A phenylalanine on one of the target's strands lies beside a helix lined with leucine, alanine and more phenylalanine, forming a greasy patch with acidic residues nearby. The target is a 3'-5' exoribonuclease Rv2179c-like domain-containing protein, and its partner here is a 63-residue minibinder. Every structure and binding outcome below comes from a computational prediction, not from an experiment.

Target sequence: MAVPKVYPKKANIVVDIETLDTAHNAATIDIAAVSLYEVEGLPRYFNVKIKPSQYLGHAAFSANNATRDFHEKQNPGYVQECEEIGLTIQEAALALFAFMQSYNDVFELHCWSQGKDFDFPILSNFMKVAELDVPWNYGKVHCLRDLVWLNPKCRIYPEAGSVKHKALPDAVFEARQLHEVVQSNSWYQRLMS

Starting binder: SERERRIRRLERKIKELKKKIDKIIEAIKKEENKGRKEQLQKVLSFLLGKLDVLKKALAEAKA

Predicted complex (target, then binder):
Amino acid sequence: MAVPKVYPKKANIVVDIETLDTAHNAATIDIAAVSLYEVEGLPRYFNVKIKPSQYLGHAAFSANNATRDFHEKQNPGYVQECEEIGLTIQEAALALFAFMQSYNDVFELHCWSQGKDFDFPILSNFMKVAELDVPWNYGKVHCLRDLVWLNPKCRIYPEAGSVKHKALPDAVFEARQLHEVVQSNSWYQRLMS
Amino acid sequence: SERERRIRRLERKIKELKKKIDKIIEAIKKEENKGRKEQLQKVLSFLLGKLDVLKKALAEAKA
Repeated sequence: MAVPKVYPKKANIVVDIETLDTAHNAATIDIAAVSLYEVEGLPRYFNVKIKPSQYLGHAAFSANNATRDFHEKQNPGYVQECEEIGLTIQEAALALFAFMQSYNDVFELHCWSQGKDFDFPILSNFMKVAELDVPWNYGKVHCLRDLVWLNPKCRIYPEAGSVKHKALPDAVFEARQLHEVVQSNSWYQRLMS
Repeated sequence: SERERRIRRLERKIKELKKKIDKIIEAIKKEENKGRKEQLQKVLSFLLGKLDVLKKALAEAKA
């Protein structure tokens, strides 16, 4: 694919998170973001883990044992890994802000998730608790699930045995899904640039 | 002027970001867990990237 001589006006970043609950104030333990386009001088991938013990007794976040049990069944040791190597809420929020704002400073920032009504409300609460502005605009947050629903022939499927329910692998797959839809239609290519 | 206000705003953002970078560098120095140190190094990398974006914007505003 030839690289255009003019940089795109828009940045499209796909976000995926792993949490300890399903409420809008769910505690987040793994955050990933993937830029659809490679941009010189900016990182394409973002992934940090957050130490779960910080959420114990925290009034602003919700966690439940059923969700912890789900993670242990799906990926044994994953929550413990987040505990051992995870960042503080403030460290993770600062990193996410820096990644997203670097794109938002240069481009019109557009964000995507598998269901925008889950990831972005949770991340907005996360950023609020860390006393940081959100870099994204609610009018430029998009639902990948809806886009695929309207373009069912573009749906891709993960390979058998691929890692599921970890933020970075899921976000990378979702970025591939978005790419497939964008490439299917010159109108989408125009809209996304 | 509007140009002077933008320059001062960018300079303030750079100063504040450098303080946060220093805190992360100190946290990396103190950290004994290899995995957590790697996570902190990612934080530093993203902050340095943001600093570069701000420095470029400041140079453009002064031009």

The binder lays its second helix across the site, from target loop residues G86 and L87, past the strand carrying F46, to the helix that runs from E91 to D105. Each mutant is built on the best design so far, called the parent, and compared with it.

## Proline at 50

What does K50P do to the binder's second helix? Predicted affinity stays about level. The lysine rests against target A98 and Q101 and forms a salt bridge with D105, whereas proline only grazes A98. Since proline also tends to strain a helix, the tie suggests that the lysine's contacts bring little net benefit. The parent stays.

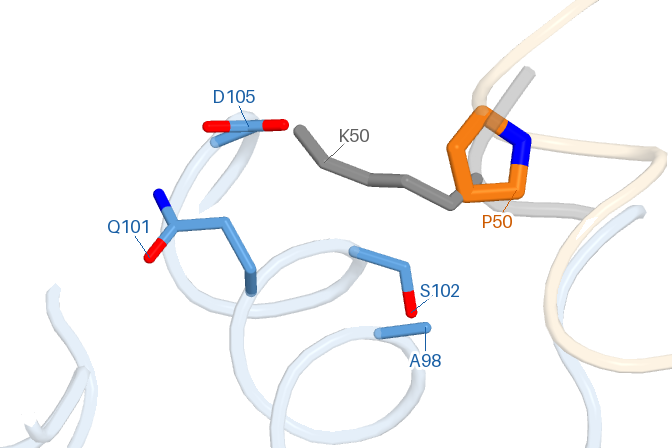
K50P near target A98, Q101, S102 and D105, with the old side chain in gray, the new one in orange and target residues in blue. Throughout, dashed lines are the polar contacts of just the one model drawn; the text counts only contacts that most of the models share.

## Alanine at 42

How does the binder respond to K42A? The predicted effect is strongly negative. In the parent, K42 hydrogen-bonds to the backbone of N47 on the target's strand. Alanine has no side-chain donor, and the mutant cannot be placed on the target with confidence. That bond may help fix the helix in position, so the lysine is kept.

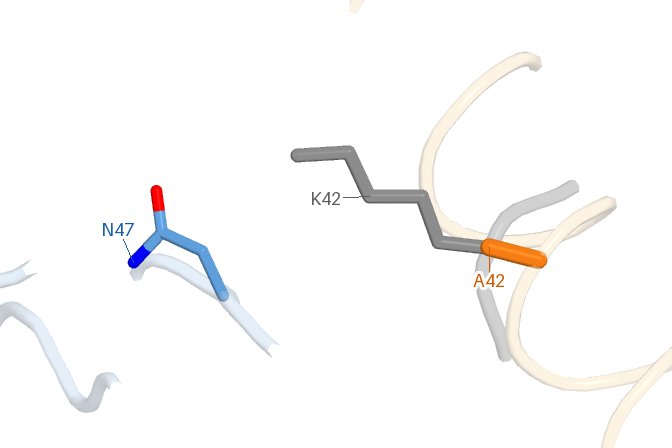
K42A beside target N47.

## Glutamate at 46

What happens with F46E, midway along the same helix? The mutant underperforms badly in silico and is dropped. The binder's F46 nestles against P43, F46 and F99 of the target, all nonpolar. With glutamate, no reliable binding mode emerges, probably because a charge is costly to strip of water and press against this patch.

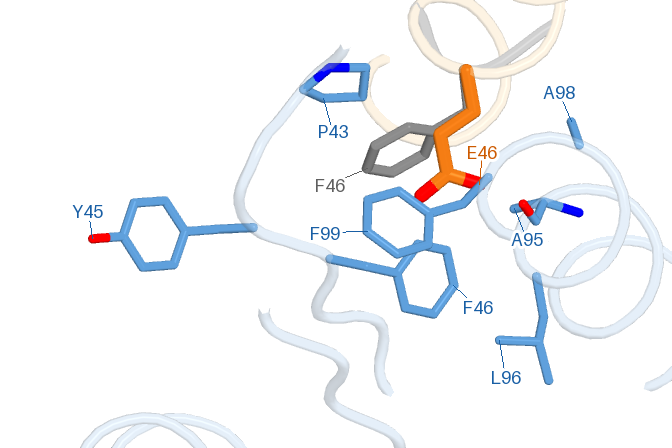
F46E laid onto the parent's pose, near target P43, Y45, F46 and F99.

## Glutamate at 36

How does R36E fare near the start of the second helix? Predicted affinity falls sharply. The arginine leans on target I85, hydrogen-bonds to the backbone of G86 and pairs with E91. Glutamate can supply neither the donor nor the positive charge, and it may be repelled by E91. The mutant's placement is uncertain, and the parent stands.

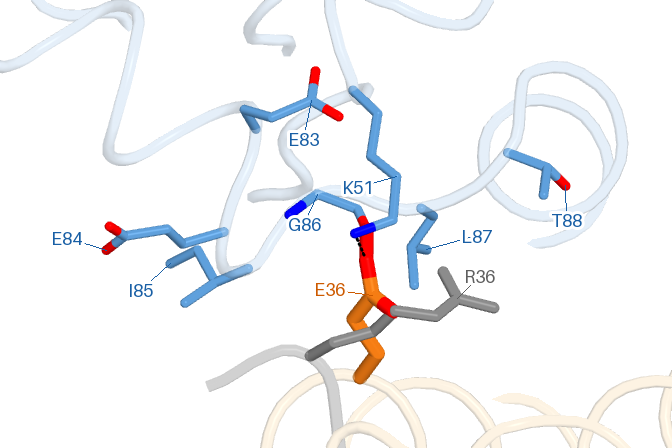
R36E near target E84, I85, G86 and L87.

## Phenylalanine at 35, threonine at 42

What comes of combining G35F/K42T? The pair is predicted to weaken binding greatly, and neither edit is kept. Binder G35 only brushes target I85, while K42 bonds to the N47 backbone. The mutant has no dependable pose in which to inspect their replacements. Threonine may be too short to reach the strand, which would fit the K42A result, but the bulky new ring could also be responsible.

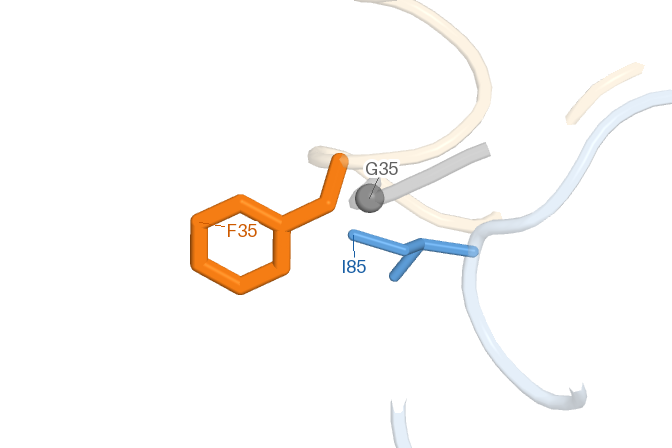
G35F beside target I85.

## Serine at 36

What does a small, neutral side chain do in R36S? The predicted effect is heavily negative, and the edit is discarded. Serine lacks the length and charge that let arginine engage target I85, G86 and E91, and the complex is no longer modelled with confidence. Repulsion is therefore unlikely to be the whole story behind R36E. The position seems to need something a long, basic residue provides.

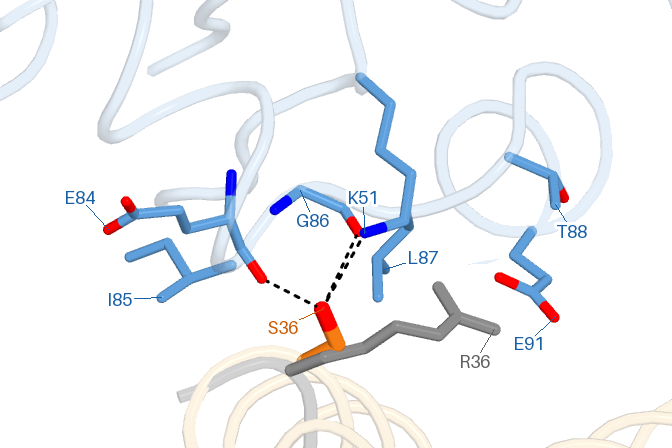
R36S near target I85, G86, L87 and E91.

## Asparagine at 39

How does Q39N, which shortens a side chain by one carbon, compare? It underperforms the parent by a wide margin in silico. Binder Q39 hydrogen-bonds to the backbone of target K49 while lying against I85 and L87. Asparagine retains the amide, yet yields no trustworthy pose. The likely lesson is that the polar group must be held at the proper distance, so glutamine stays.

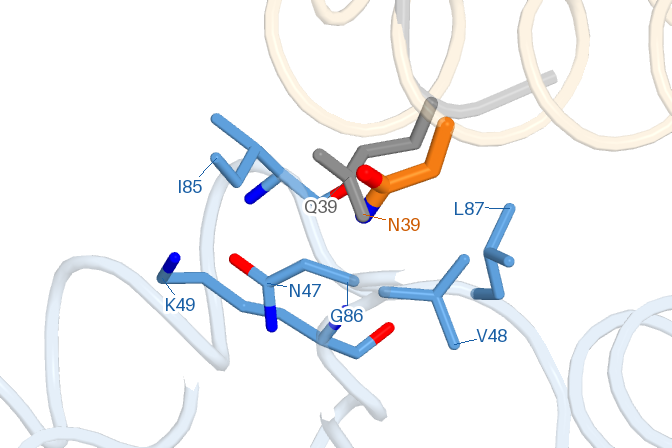
Q39N laid onto the parent's pose, near target K49, I85 and L87.

## Tryptophan at 39

What about a much larger residue there, Q39W? Predicted affinity drops steeply. Tryptophan offers ample surface for target I85 and L87, and it even carries a hydrogen-bond donor, but its rigid rings may not fit where glutamine reaches the K49 backbone. With no convincing pose, that remains an inference. The parent is unchanged.

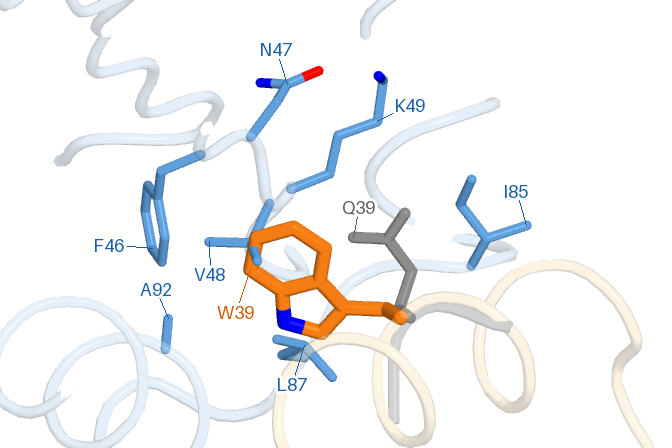
Q39W laid onto the parent's pose, near target V48, K49, I85 and L87.

## Valine at 39

Where does the compact, nonpolar edit Q39V land? Far below the parent in silico. Valine might seem a natural neighbor for target I85 and L87, but it is short and cannot make glutamine's bond to the K49 backbone. The mutant finds no well-defined place on the target and is set aside.

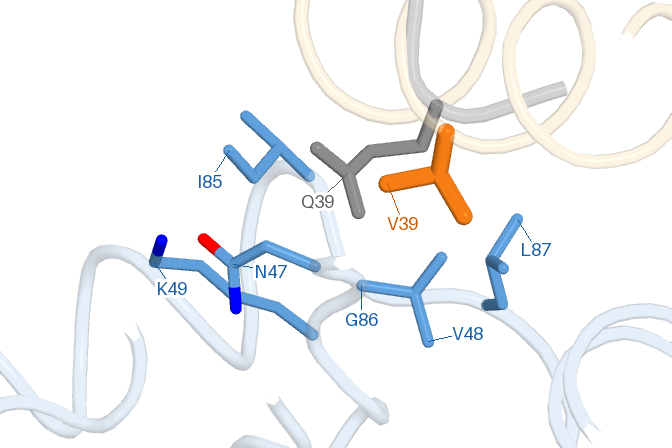
Q39V laid onto the parent's pose, near target K49, I85 and L87.

## Isoleucine at 39

And what does Q39I do? It is predicted to weaken binding severely, again leaving the pose unresolved. Isoleucine brings more nonpolar surface than valine for target I85 and L87, but still nothing for the K49 backbone. Taken together, the substitutions suggest that this spot needs glutamine's combination of reach, slimness and a polar tip. Q39 remains.

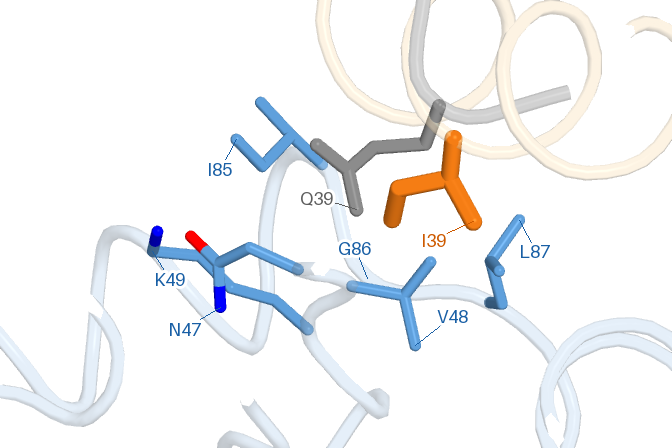
Q39I laid onto the parent's pose, near target K49, I85 and L87.

## Glycine at 50

What follows when K50G removes a side chain altogether? Predicted affinity rises, and this mutant becomes the parent. The lysine's contacts with target A98, Q101 and D105 disappear, leaving glycine in faint contact with S102. Those changes do not explain the gain. Perhaps lysine is an awkward fit here, and with proline any relief was offset by strain in the helix.

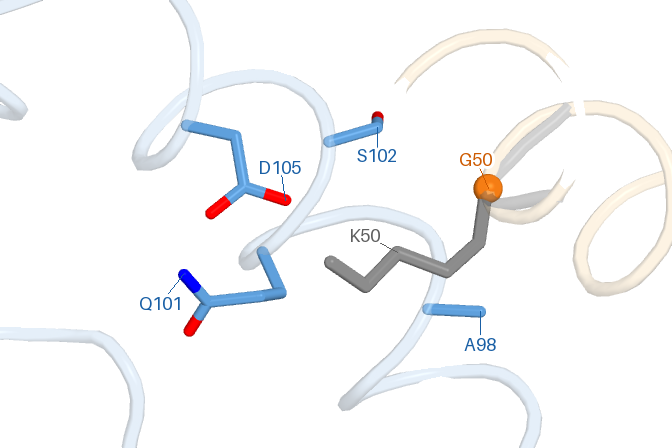
K50G near target A98, Q101, S102 and D105.

## Leucine at 50, lysine at 54

How does G50L/L54K, a pair of edits one helical turn apart, affect the new parent? The mutant outperforms it in silico, and both edits are carried forward. Where glycine hardly met target S102, leucine settles against F97, A98, Q101 and S102. Binder L54 only skimmed target D105, but K54 forms a salt bridge with it.

The arrangement makes chemical sense: a nonpolar, helix-friendly residue covers the target's helix, and a positive charge meets D105 from a different position. Because the edits arrive together, neither can be given the credit alone.

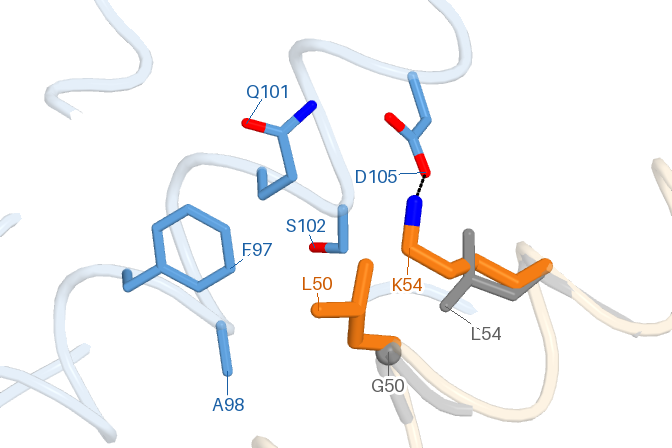
G50L/L54K near target F97, A98, Q101, S102 and D105.

## Histidines at 20 and 46

What is the effect of K20H/F46H, with one edit in each helix? Predicted binding is essentially unchanged, so the parent stays. Binder H20 touches target L94 just as the lysine did, and H46 keeps the phenylalanine's contacts with target P43, F46 and F99. A flat, mostly uncharged ring seems acceptable on the patch where glutamate was not, although the two edits could mask each other's effects.

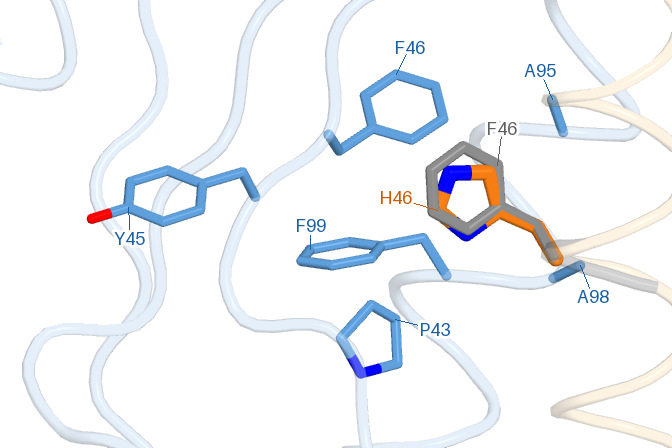
F46H near target P43, Y45, F46 and F99.

## Lysine at 36

How does swapping one basic residue for another, R36K, turn out? The predicted effect is about neutral, and arginine is retained. Lysine lies along target I85, G86 and L87, but loses the hydrogen bond to the G86 backbone and the salt bridge with E91. Those particular bonds thus appear dispensable, at least in this parent. Set beside glutamate and serine, the result points to length and perhaps overall positive charge as what matters.

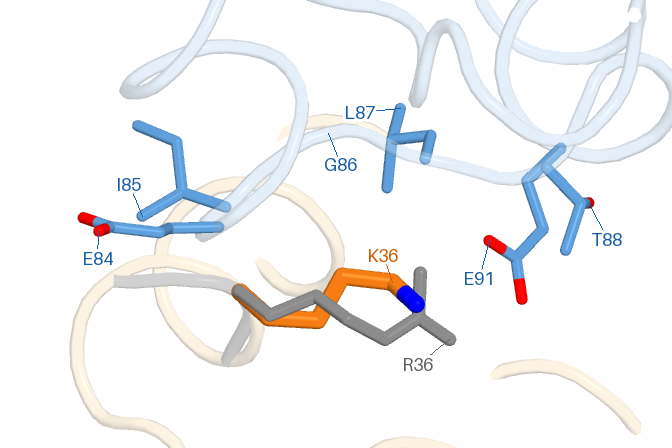
R36K near target I85, G86, L87 and E91.

## Alanines at 8 and 23

What does R8A/K23A do in the binder's first helix? The mutant performs about as well as the parent in silico and is not adopted. Neither position has a lasting contact with the target before or after the change. Alanine suits a helix, and trimming side chains outside the interface plausibly leaves the binding surface as it was.

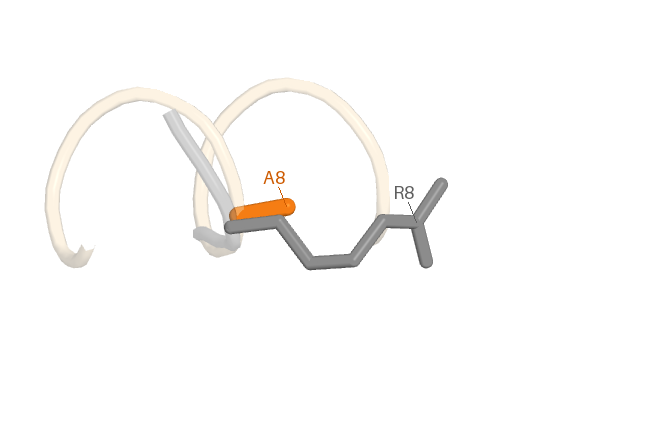
R8A, with no target residue close enough to be drawn.

## Tyrosine at 50

What happens when L50Y puts an aromatic ring on the second helix? Predicted affinity holds roughly steady. Tyrosine covers target F97, A98, Q101 and S102, as leucine does, and binder V53 picks up a contact with S102. The surface apparently has room for either side chain, with no clear reward for the extra bulk. Leucine stays.

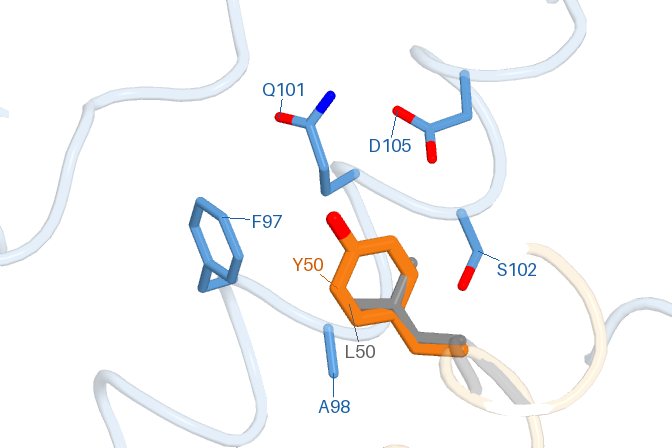
L50Y near target F97, A98, Q101, S102 and D105.

## What the target wants

The best design overall is the starting binder with K50L/L54K, reached by way of glycine at 50. It far outperforms the start in silico, and its interface is predicted with confidence.

Final binder: SERERRIRRLERKIKELKKKIDKIIEAIKKEENKGRKEQLQKVLSFLLGLLDVKKKALAEAKA

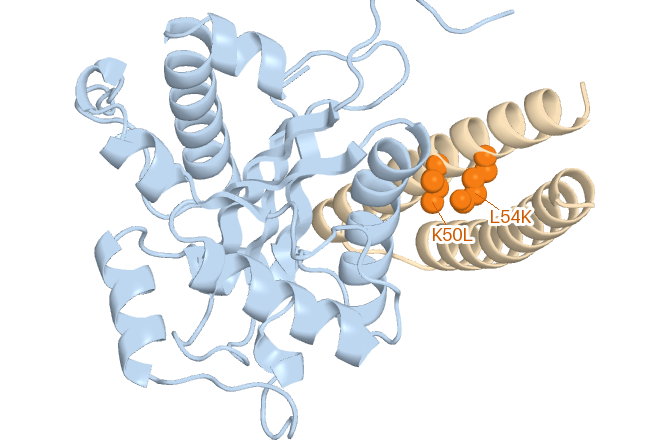
The final complex, with the target in pale blue, the binder in pale orange and side chains that differ from the start as orange spheres.

The predictions favor a helix held by long, polar side chains at one end. Binder Q39 and K42 bond to the target backbone at K49 and N47, and every mutant that replaces either fares far worse. Position 36 is best served by a long, basic residue, arginine or lysine, against the target surface around I85 and G86.

In the middle, the predictions favor a ring at binder position 46, facing target P43, F46 and F99. Binder L40, V43 and L47 add nonpolar packing around target L87, L94 and A95, though these positions were never varied. In the final model, binder K20 also rests on target L94, and binder N33 bonds to the backbone of target E84.

At the far end, the favored combination is leucine or tyrosine at 50, lying on the target's helix, with lysine at 54 to meet D105. The changes to avoid, according to these predictions, are an acid at 36 or 46, a short side chain at 36 or 42, and a shorter, bulkier or purely nonpolar stand-in for Q39.